Engineer: An aspartate juts from a helix of our target, a DUF2188 domain-containing protein, right beside a run of small hydrophobic side chains.

The target sequence is: MARKRYDVVYKLSVWTVTHAGSTVSTHSTKQYAIDAGVALAKANQPSQLIIHRSDGTIEDERTYGNDPFPPRG

The starting binder, a nanobody, is: EVQLVESGGGLVQAGGSLRLFCAASGFTVSDYIIAWLRQAPGKRREWVALITRGGQTFYAKSVKDRFTISRDNAKNTVSLQMNSLKPEDTAIYFCAKFGSDSRSGDDSWGQGTQVTVSS

The two are predicted to dock like this:
């Protein structure tokens, strides 16, 4: 039932992707961090991606609900 | 029409290597997130490797340092070099295209290619 949680946050002047509070990657631009966060969340469904503004407020919440690649047969 | 066609699978002894290819048509591979996923019999599909639009790569813990994802923009292909193969790597391997935005309708995947690693 629990979704895997990914966040894109601005911390200490770098854009950071976290998973369950742990840093996965850091990026020089917000768009690179968003791309990485989307990739990880979509590859690890069911999941949620929370995108934050530089001031820490939430900009966007994305839920990737169903497994898009069901087992064959 | 959007298509992804996987190839390069086969039977290989443990410790061996294989290179998988994902040929894309109907879209440009560098415009999307491309991933390799795999599914072994009786198991859930799991993520293996991915490459972002910007070329950044990520790997599942179980394959890190053994597998390498690469993109060839000129051939519009993505490949997965698999070294030091283990019997637990036996699975059908799928190439998937993920859209960079939230729309799941932009996602697609191929038919898969079988990799079998004998001990």
């Amino acid at each position: 039932m629990a979704r895997k949680r990914y966040d894109v946050v601005y911390k200490l002047s770098v854009w950071t992707v976290t998973h369950a509070g742990s840093t996965v990657s850091t990026h020089s631009t917000k768009q690179y961090a968003i791309d990485a966060g989307v990739a990880l969340a979509k590859a690890n469904q069911p999941s949620q991606l929370i995108i934050h503004r530089s001031d820490g407020t939430i900009e966007d919440e994305r839920t990737y609900g169903n497994d898009p690649f069901p087992p064959r047969g | 029409e959007v298509q992804l066609v996987e190839s390069g699978g086969g039977l290989v002894q443990a410790g061996g290597s294989l290179r998988l290819f994902c040929a894309a048509s109907g879209f440009t591979v560098s415009d999307y997130i491309i991933a390799w996923l795999r599914q072994a019999p009786g198991k859930r599909r799991e993520w293996v490797a991915l490459i972002t639009r910007g070329g950044q790569t990520f790997y599942a813990k179980s394959v890190k340092d053994r597998f390498t994802i690469s993109r060839d923009n000129a051939k519009n292909t993505v490949s997965l070099q698999m070294n030091s193969l283990k019997p637990e790597d036996t699975a059908i391997y799928f190439c998937a295209k993920f859209g960079s935005d939230s729309r799941s309708g932009d996602d697609s995947w191929g038919q898969g290619t079988q990799v079998t690693v004998s001990s």

How do they meet?

Analyst: That aspartate is target Asp35, numbering sequentially along each chain with no antibody scheme, and it forms a salt bridge with binder Arg53. Binder Ile33, Leu50, Thr52, Phe58 and Phe98 cover the helix from target Ala36 to Ala43. Every structure and binding verdict here comes from computation rather than experiment.

Engineer: Take binder Ser102 to Pro, in CDR3. The serine only grazes target Arg62 and Tyr64. Is this mutant predicted to be the better binder?

Analyst: Yes, predicted better, so it becomes the baseline. Pro102 rests against target Ile34 and Val38, and its backbone hydrogen-bonds to target Tyr64, although several contacts with target Phe69 go. The ring probably helps by covering hydrophobic surface and stiffening the loop.

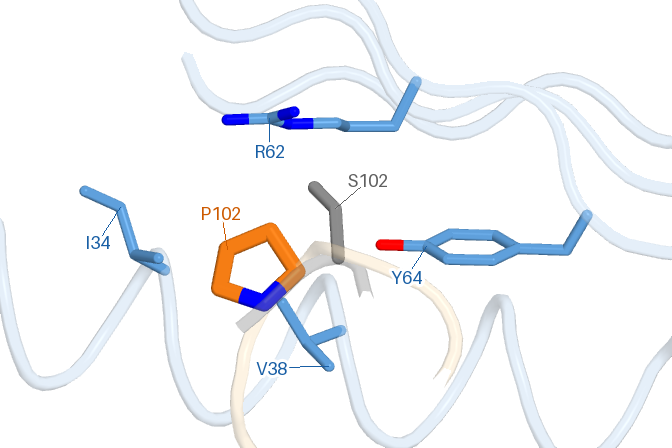
Binder Ser102 to Pro, with the old side chain gray, the new one orange, and target Ile34, Val38, Arg62 and Tyr64 blue. Dashes in these pictures mark polar contacts in a single prediction; the text counts only contacts that most of the models share.

Engineer: Now binder Gln56 to Asn in CDR2, with Gly99 to Trp in CDR3. The glutamine hydrogen-bonds to target His27, and the glycine backbone to target Lys42. Tag the mutant: better, worse or tie.

Analyst: Worse, by prediction. No reliable binding arrangement emerges, so there are no new contacts to read. Asparagine may fall short of the histidine, or tryptophan may crowd the loop, but the effects can't be separated.

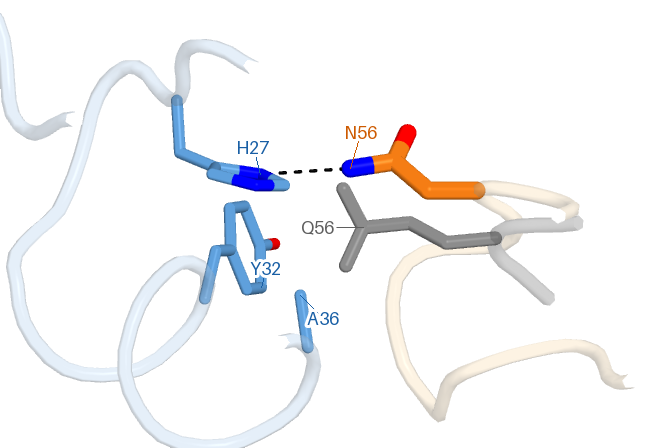
Binder Gln56 to Asn, with target His27, Tyr32 and Ala36.

Engineer: Consider binder Thr52 to Ile in CDR2 and Phe98 to Trp in CDR3. The threonine skims target Asp35, Ala36 and Ala39, while the phenylalanine lies against target Lys42 and Ala43. Would ordering this give me a better binder?

Analyst: Yes, a better binder is predicted, and both changes are kept. Ile52 packs against target Asp35 and Ala36, and Trp98 adds target Ala39 to the old ring's contacts. The binder shifts, its Ser100 gaining a hydrogen bond to target Asp35 while its Pro102 loses its hold on target Val38 and Tyr64. Larger nonpolar side chains plausibly cover the low alanine surface more fully, though neither earns the credit alone.

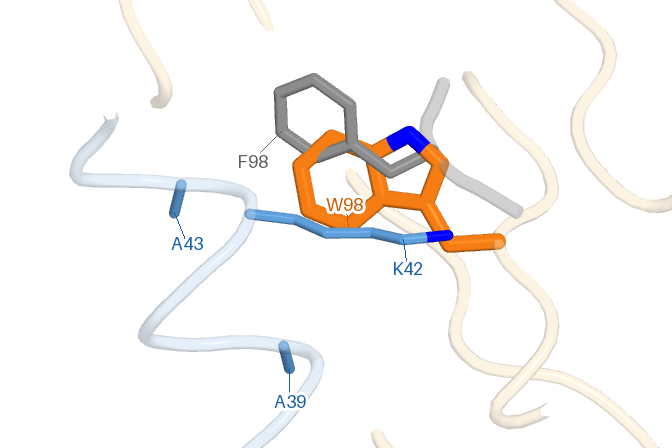
Binder Phe98 to Trp, with target Ala39, Lys42 and Ala43.

Engineer: Besides that bond to target Asp35, binder Ser100 in CDR3 has a backbone hydrogen bond to target Arg62. Is Ser100 to Arg expected to increase affinity?

Analyst: No, a decrease is expected. Arg100 keeps the backbone bond but trades target Asp35 for Gln31. Hydrogen bonds from binder Trp47 to target Asn44 and from binder Gly99 to target Lys42 also disappear. The long side chain may fit poorly this close to the helix and unsettle other contacts.

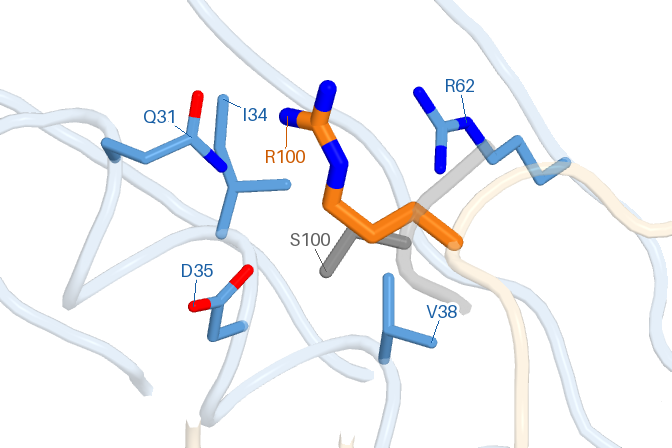
Binder Ser100 to Arg, with target Gln31, Ile34, Asp35, Val38 and Arg62.

Engineer: Say we put Arg53 to His and Phe58 to His into the binder's CDR2. The arginine touches target Gln31 and pairs with Asp35, and the phenylalanine covers target Ser25, Ala36 and Leu40. Gain, loss or no real change?

Analyst: A large predicted loss, and the binder can't be placed with confidence. Histidine is mostly neutral yet polar, so it is probably a poor substitute both in a salt bridge and on a hydrophobic patch. Either change could dominate.

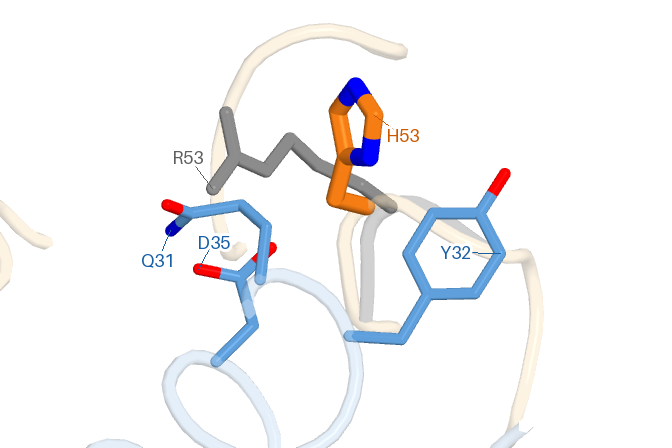
Binder Arg53 to His, with target Gln31, Tyr32 and Asp35.

Engineer: Also in CDR2, try binder Ile52 to Leu with Gly54 to Asp. The isoleucine sits on target Asp35 and Ala36, and the glycine hardly reaches target Tyr32. Would this bind better or worse than the baseline?

Analyst: Neither, it is predicted about the same, so the baseline stays. Asp54 hydrogen-bonds to target His27 and leans on Tyr32. Leu52 holds only target Ala36, and binder Arg53 leaves target Gln31. The gains and losses may simply cancel.

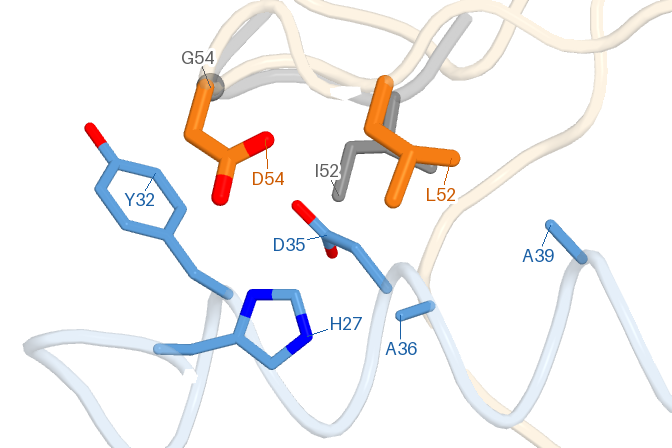
Binder Ile52 to Leu and Gly54 to Asp, with target His27, Tyr32, Asp35, Ala36 and Ala39.

Engineer: What about binder Gly54 to Ala with Trp98 to Asp? The glycine brushes target Tyr32, and the tryptophan spans target Ala39, Lys42 and Ala43. Is this predicted to be the better binder?

Analyst: No, predicted far worse, with no dependable model of the complex. I suspect the aspartate, which removes a broad ring and offers a charge to nonpolar alanines, but this pair doesn't isolate it.

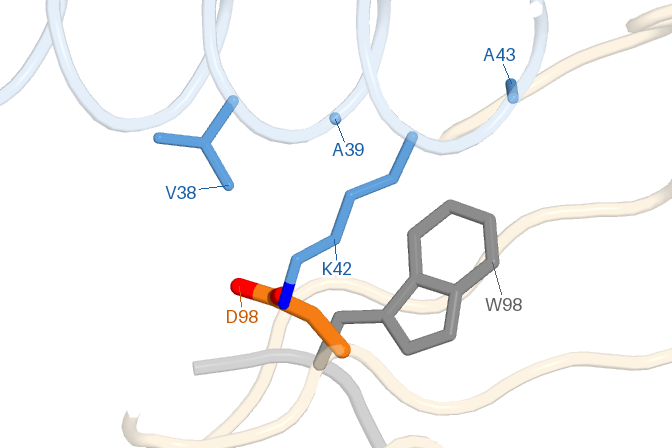
Binder Trp98 to Asp, with target Val38, Ala39, Lys42 and Ala43.

Engineer: Next is binder Gln56 to His with Pro102 to Gly. The glutamine bonds to target His27, and the proline now rests on target Arg62. Better, worse or tie?

Analyst: A predicted tie, and neither change is kept. His56 packs against target His27, and the Gly102 backbone bonds to target Lys42. Meanwhile binder Gly99 loses its bond to that lysine, and binder Ser100 its bond to target Asp35. The binder seems to exchange contacts for others of similar worth.

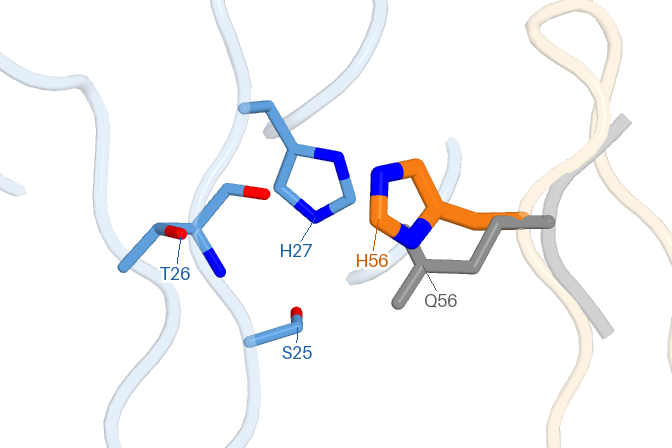
Binder Gln56 to His, with target Ser25, Thr26 and His27.

Engineer: Suppose I order binder Trp98 to Leu with Gly99 to Ser. That replaces the ring on target Ala39, Lys42 and Ala43, and the glycine whose backbone bonds to the lysine. Would I get a better binder?

Analyst: No, a worse one is predicted. Leu98 touches target Ala39 and Phe69 but gives up Lys42 and Ala43, while Ser99 makes only glancing contact with target Val38 and Lys42. Binder Phe58 also loses target Leu40. Leucine probably covers too little of the helix, and serine may alter the loop's shape.

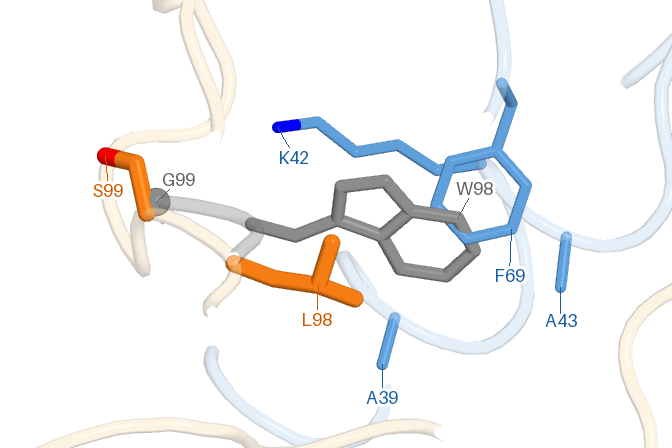
Binder Trp98 to Leu and Gly99 to Ser, with target Ala39, Lys42, Ala43 and Phe69.

Engineer: Take binder Trp98 to Val alone, over those same helix residues. Is that expected to increase affinity?

Analyst: No, a large decrease is expected, and no convincing placement remains. As a lone change, it shows that the prediction depends heavily on this position. Short, branched valine likely can't span the alanines and the lysine's hydrocarbon stem as the flat indole ring does.

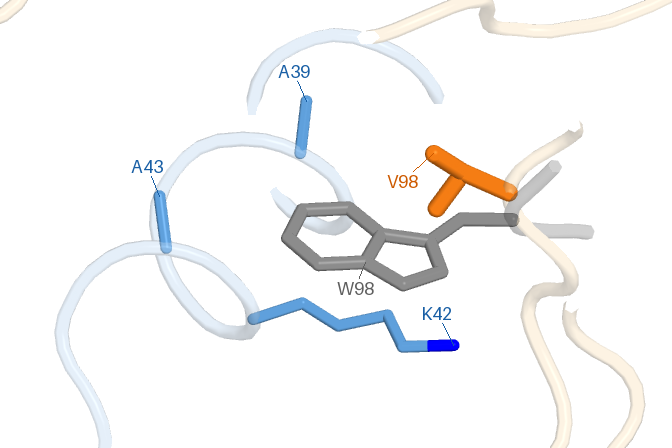
Binder Trp98 to Val, with target Ala39, Lys42 and Ala43.

Engineer: Say we engineer binder Ile33 to Leu, in CDR1, with Arg53 to Lys. The isoleucine contacts target Asp35, Val38 and Ala39, and the arginine meets target Gln31 and salt-bridges Asp35. Gain, loss or no real change?

Analyst: A large loss is predicted, conservative as both look. The complex is too uncertain for contacts to explain it. Leucine branches differently, and lysine keeps the charge without arginine's flat hydrogen-bonding group, so shape may matter at either position.

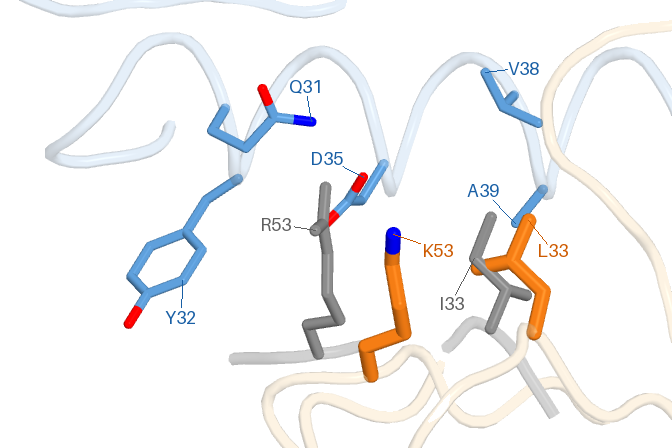
Binder Ile33 to Leu and Arg53 to Lys, with target Gln31, Tyr32, Asp35, Val38 and Ala39.

Engineer: Now pair binder Trp98 to Leu with Gly99 to Asp. Again the ring covers target Ala39, Lys42 and Ala43, and the glycine backbone bonds to the lysine. Better or worse than the baseline?

Analyst: Predicted worse. The binder shifts, and Leu98 leaves the helix for target Phe69, while binder Leu50 loses target Ala43. Asp99 keeps the backbone bond to target Lys42 but forms no salt bridge. Since that bond survives, lost helix coverage is the likelier cause.

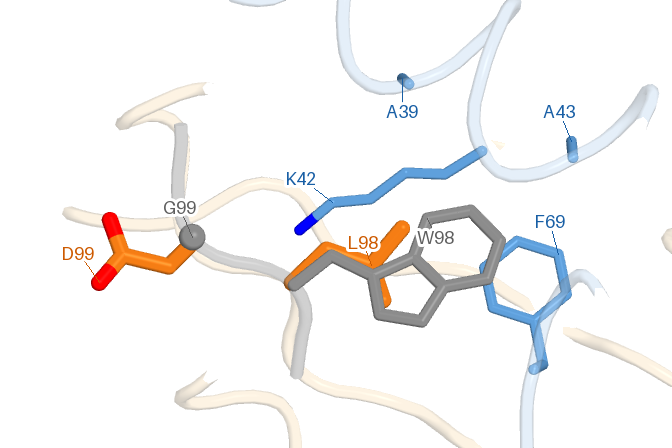
Binder Trp98 to Leu and Gly99 to Asp, with target Ala39, Lys42, Ala43 and Phe69.

Engineer: How about binder Ile52 to Thr with Trp98 to His? The isoleucine lies on target Asp35 and Ala36, the tryptophan on target Ala39, Lys42 and Ala43. Is this mutant predicted to be better?

Analyst: No, predicted far worse, without a trustworthy bound structure. The starting binder accommodates Thr52 alongside Phe98, which suggests that histidine's smaller, polar ring is inadequate. Weakening both nonpolar contacts together may compound the damage.

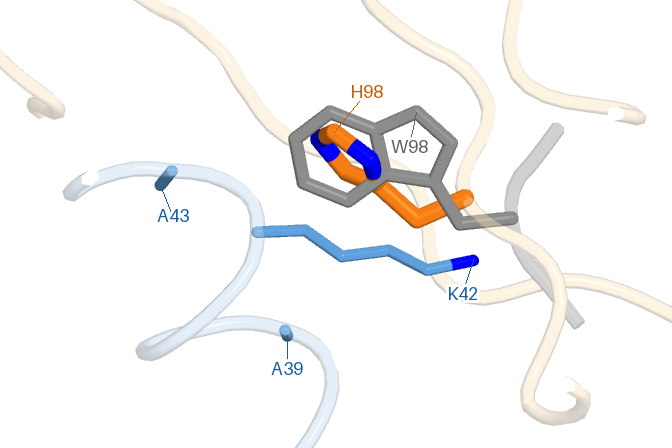
Binder Trp98 to His, with target Ala39, Lys42 and Ala43.

Engineer: Here is binder Gly54 to Ser with Asp101 to Gly, in CDR3. The old residues only just reach target Tyr32 and Arg62, respectively. Tag it better, worse or tie.

Analyst: Better, by a large predicted margin, and both changes join the baseline. Ser54 settles against target Tyr32, and the Gly101 backbone hydrogen-bonds to target Arg62. Packing of binder Arg53 on target Gln31 and binder Pro102 on target Arg62 drops away. Serine may fill a small gap while glycine lets the loop turn toward the arginine, but their shares are unknown.

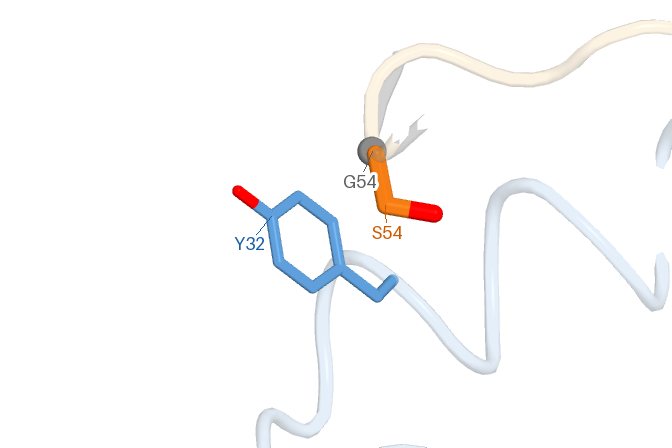
Binder Gly54 to Ser, with target Tyr32.

Engineer: From there, take binder Ile52 to Thr and Gly101 to Asp. The isoleucine covers target Asp35 and Ala36, and the glycine has that bond to target Arg62. Would ordering this give me a better binder?

Analyst: No, a far worse one is predicted. Thr52 keeps target Asp35 but loses Ala36, and Asp101 finds no lasting partner. Binder Leu50 also comes off target Leu40 and Ala43. Ser54 evidently can't make up for these reversions, which probably loosen both helix packing and the loop's grip.

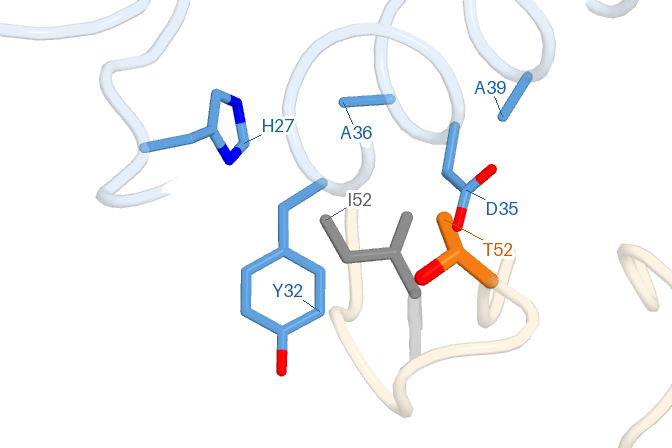
Binder Ile52 to Thr, with target His27, Tyr32, Asp35, Ala36 and Ala39.

Engineer: Consider binder Arg53 to Gln with Gln56 to Arg. The old arginine salt-bridges target Asp35, and the old glutamine bonds to target His27. Is the swap expected to increase affinity?

Analyst: Yes, an increase is expected, and this becomes the baseline. Gln53 both hydrogen-bonds to and packs against target Asp35, while Arg56 bonds to the backbone of target Thr26. Binder Ile33 loses its contact with the aspartate. The salt bridge appears dispensable in this pairing, perhaps because glutamine fits closely and the new arginine reaches the neighbouring strand.

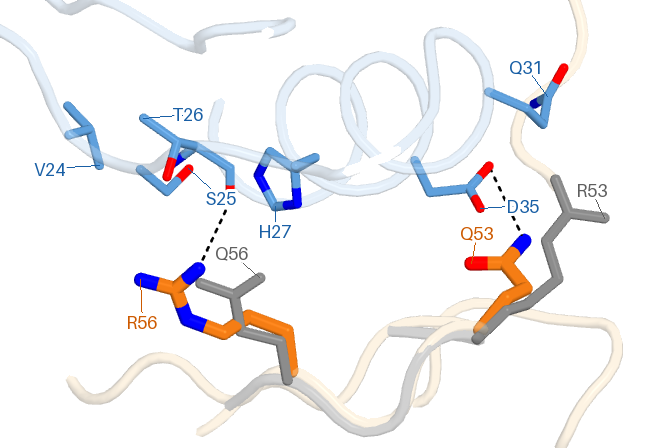
Binder Gln56 to Arg and Arg53 to Gln, with target Val24, Ser25, Thr26, His27, Gln31 and Asp35.

Engineer: Say we introduce binder Ser100 to Asp. The serine touches and hydrogen-bonds to target Asp35, and its backbone bonds to target Arg62. Gain, loss or no real change?

Analyst: A predicted loss, so the serine stays. Asp100 gains a salt bridge with target Arg62, packing on target Val38 and a backbone bond to target Tyr64. However, it abandons target Asp35, and the bonds from binder Gly101 to target Arg62 and binder Trp47 to target Asn44 go. Repulsion between the aspartates may rearrange the loop at a cost the salt bridge can't repay.

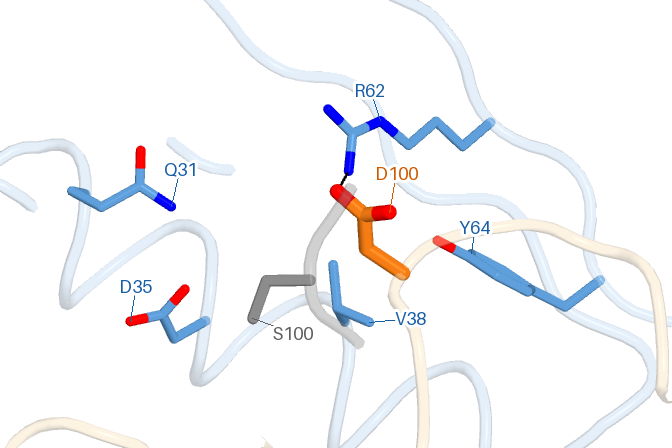
Binder Ser100 to Asp, with target Gln31, Asp35, Val38, Arg62 and Tyr64.

Engineer: Which design comes out best overall?

Analyst: The binder carrying Thr52 to Ile, Arg53 to Gln, Gly54 to Ser, Gln56 to Arg, Phe98 to Trp, Asp101 to Gly and Ser102 to Pro. It is predicted to bind far better than the start, with a confidently modelled interface.

Its sequence is: EVQLVESGGGLVQAGGSLRLFCAASGFTVSDYIIAWLRQAPGKRREWVALIIQSGRTFYAKSVKDRFTISRDNAKNTVSLQMNSLKPEDTAIYFCAKWGSGPRSGDDSWGQGTQVTVSS

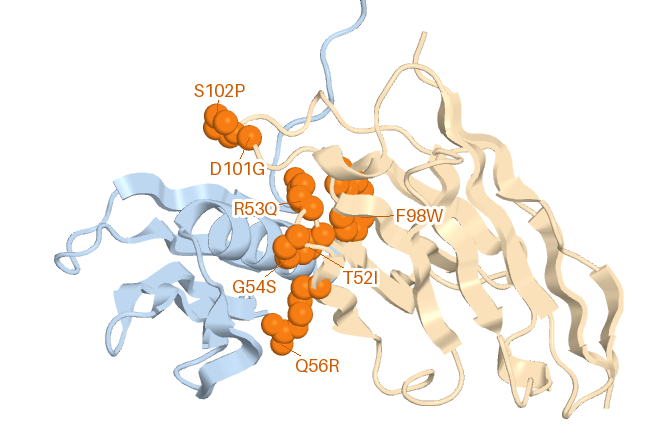
The whole final complex, with the target pale blue, the binder pale orange and the side chains that differ from the start as orange spheres.

Engineer: So what does this target want from a binder?

Analyst: The predictions favor broad nonpolar cover over target Ala36, Val38, Ala39, Leu40 and Ala43, supplied by binder Ile33, Trp47, Leu50, Ile52, Phe58 and Trp98. The evidence is clearest for a large aromatic ring at 98.

Around that patch, they favor neutral hydrogen-bonding partners for target Asp35, namely binder Gln53 and Ser100, with binder Ser54 against target Tyr32 and binder Arg56 reaching target Thr26. In CDR3, binder Gly99 and Gly101 offer backbone bonds to target Lys42 and Arg62, binder Asp107 pairs with that lysine, and proline is preferred to serine at 102. Many of these residues arrive in pairs or never vary, so their individual worth is uncertain.

The predictions argue against smaller or polar side chains at binder position 98, arginine or aspartate at 100, and threonine at 52 combined with aspartate at 101. They also warn against assuming that a conservative change is harmless or that a new salt bridge must help.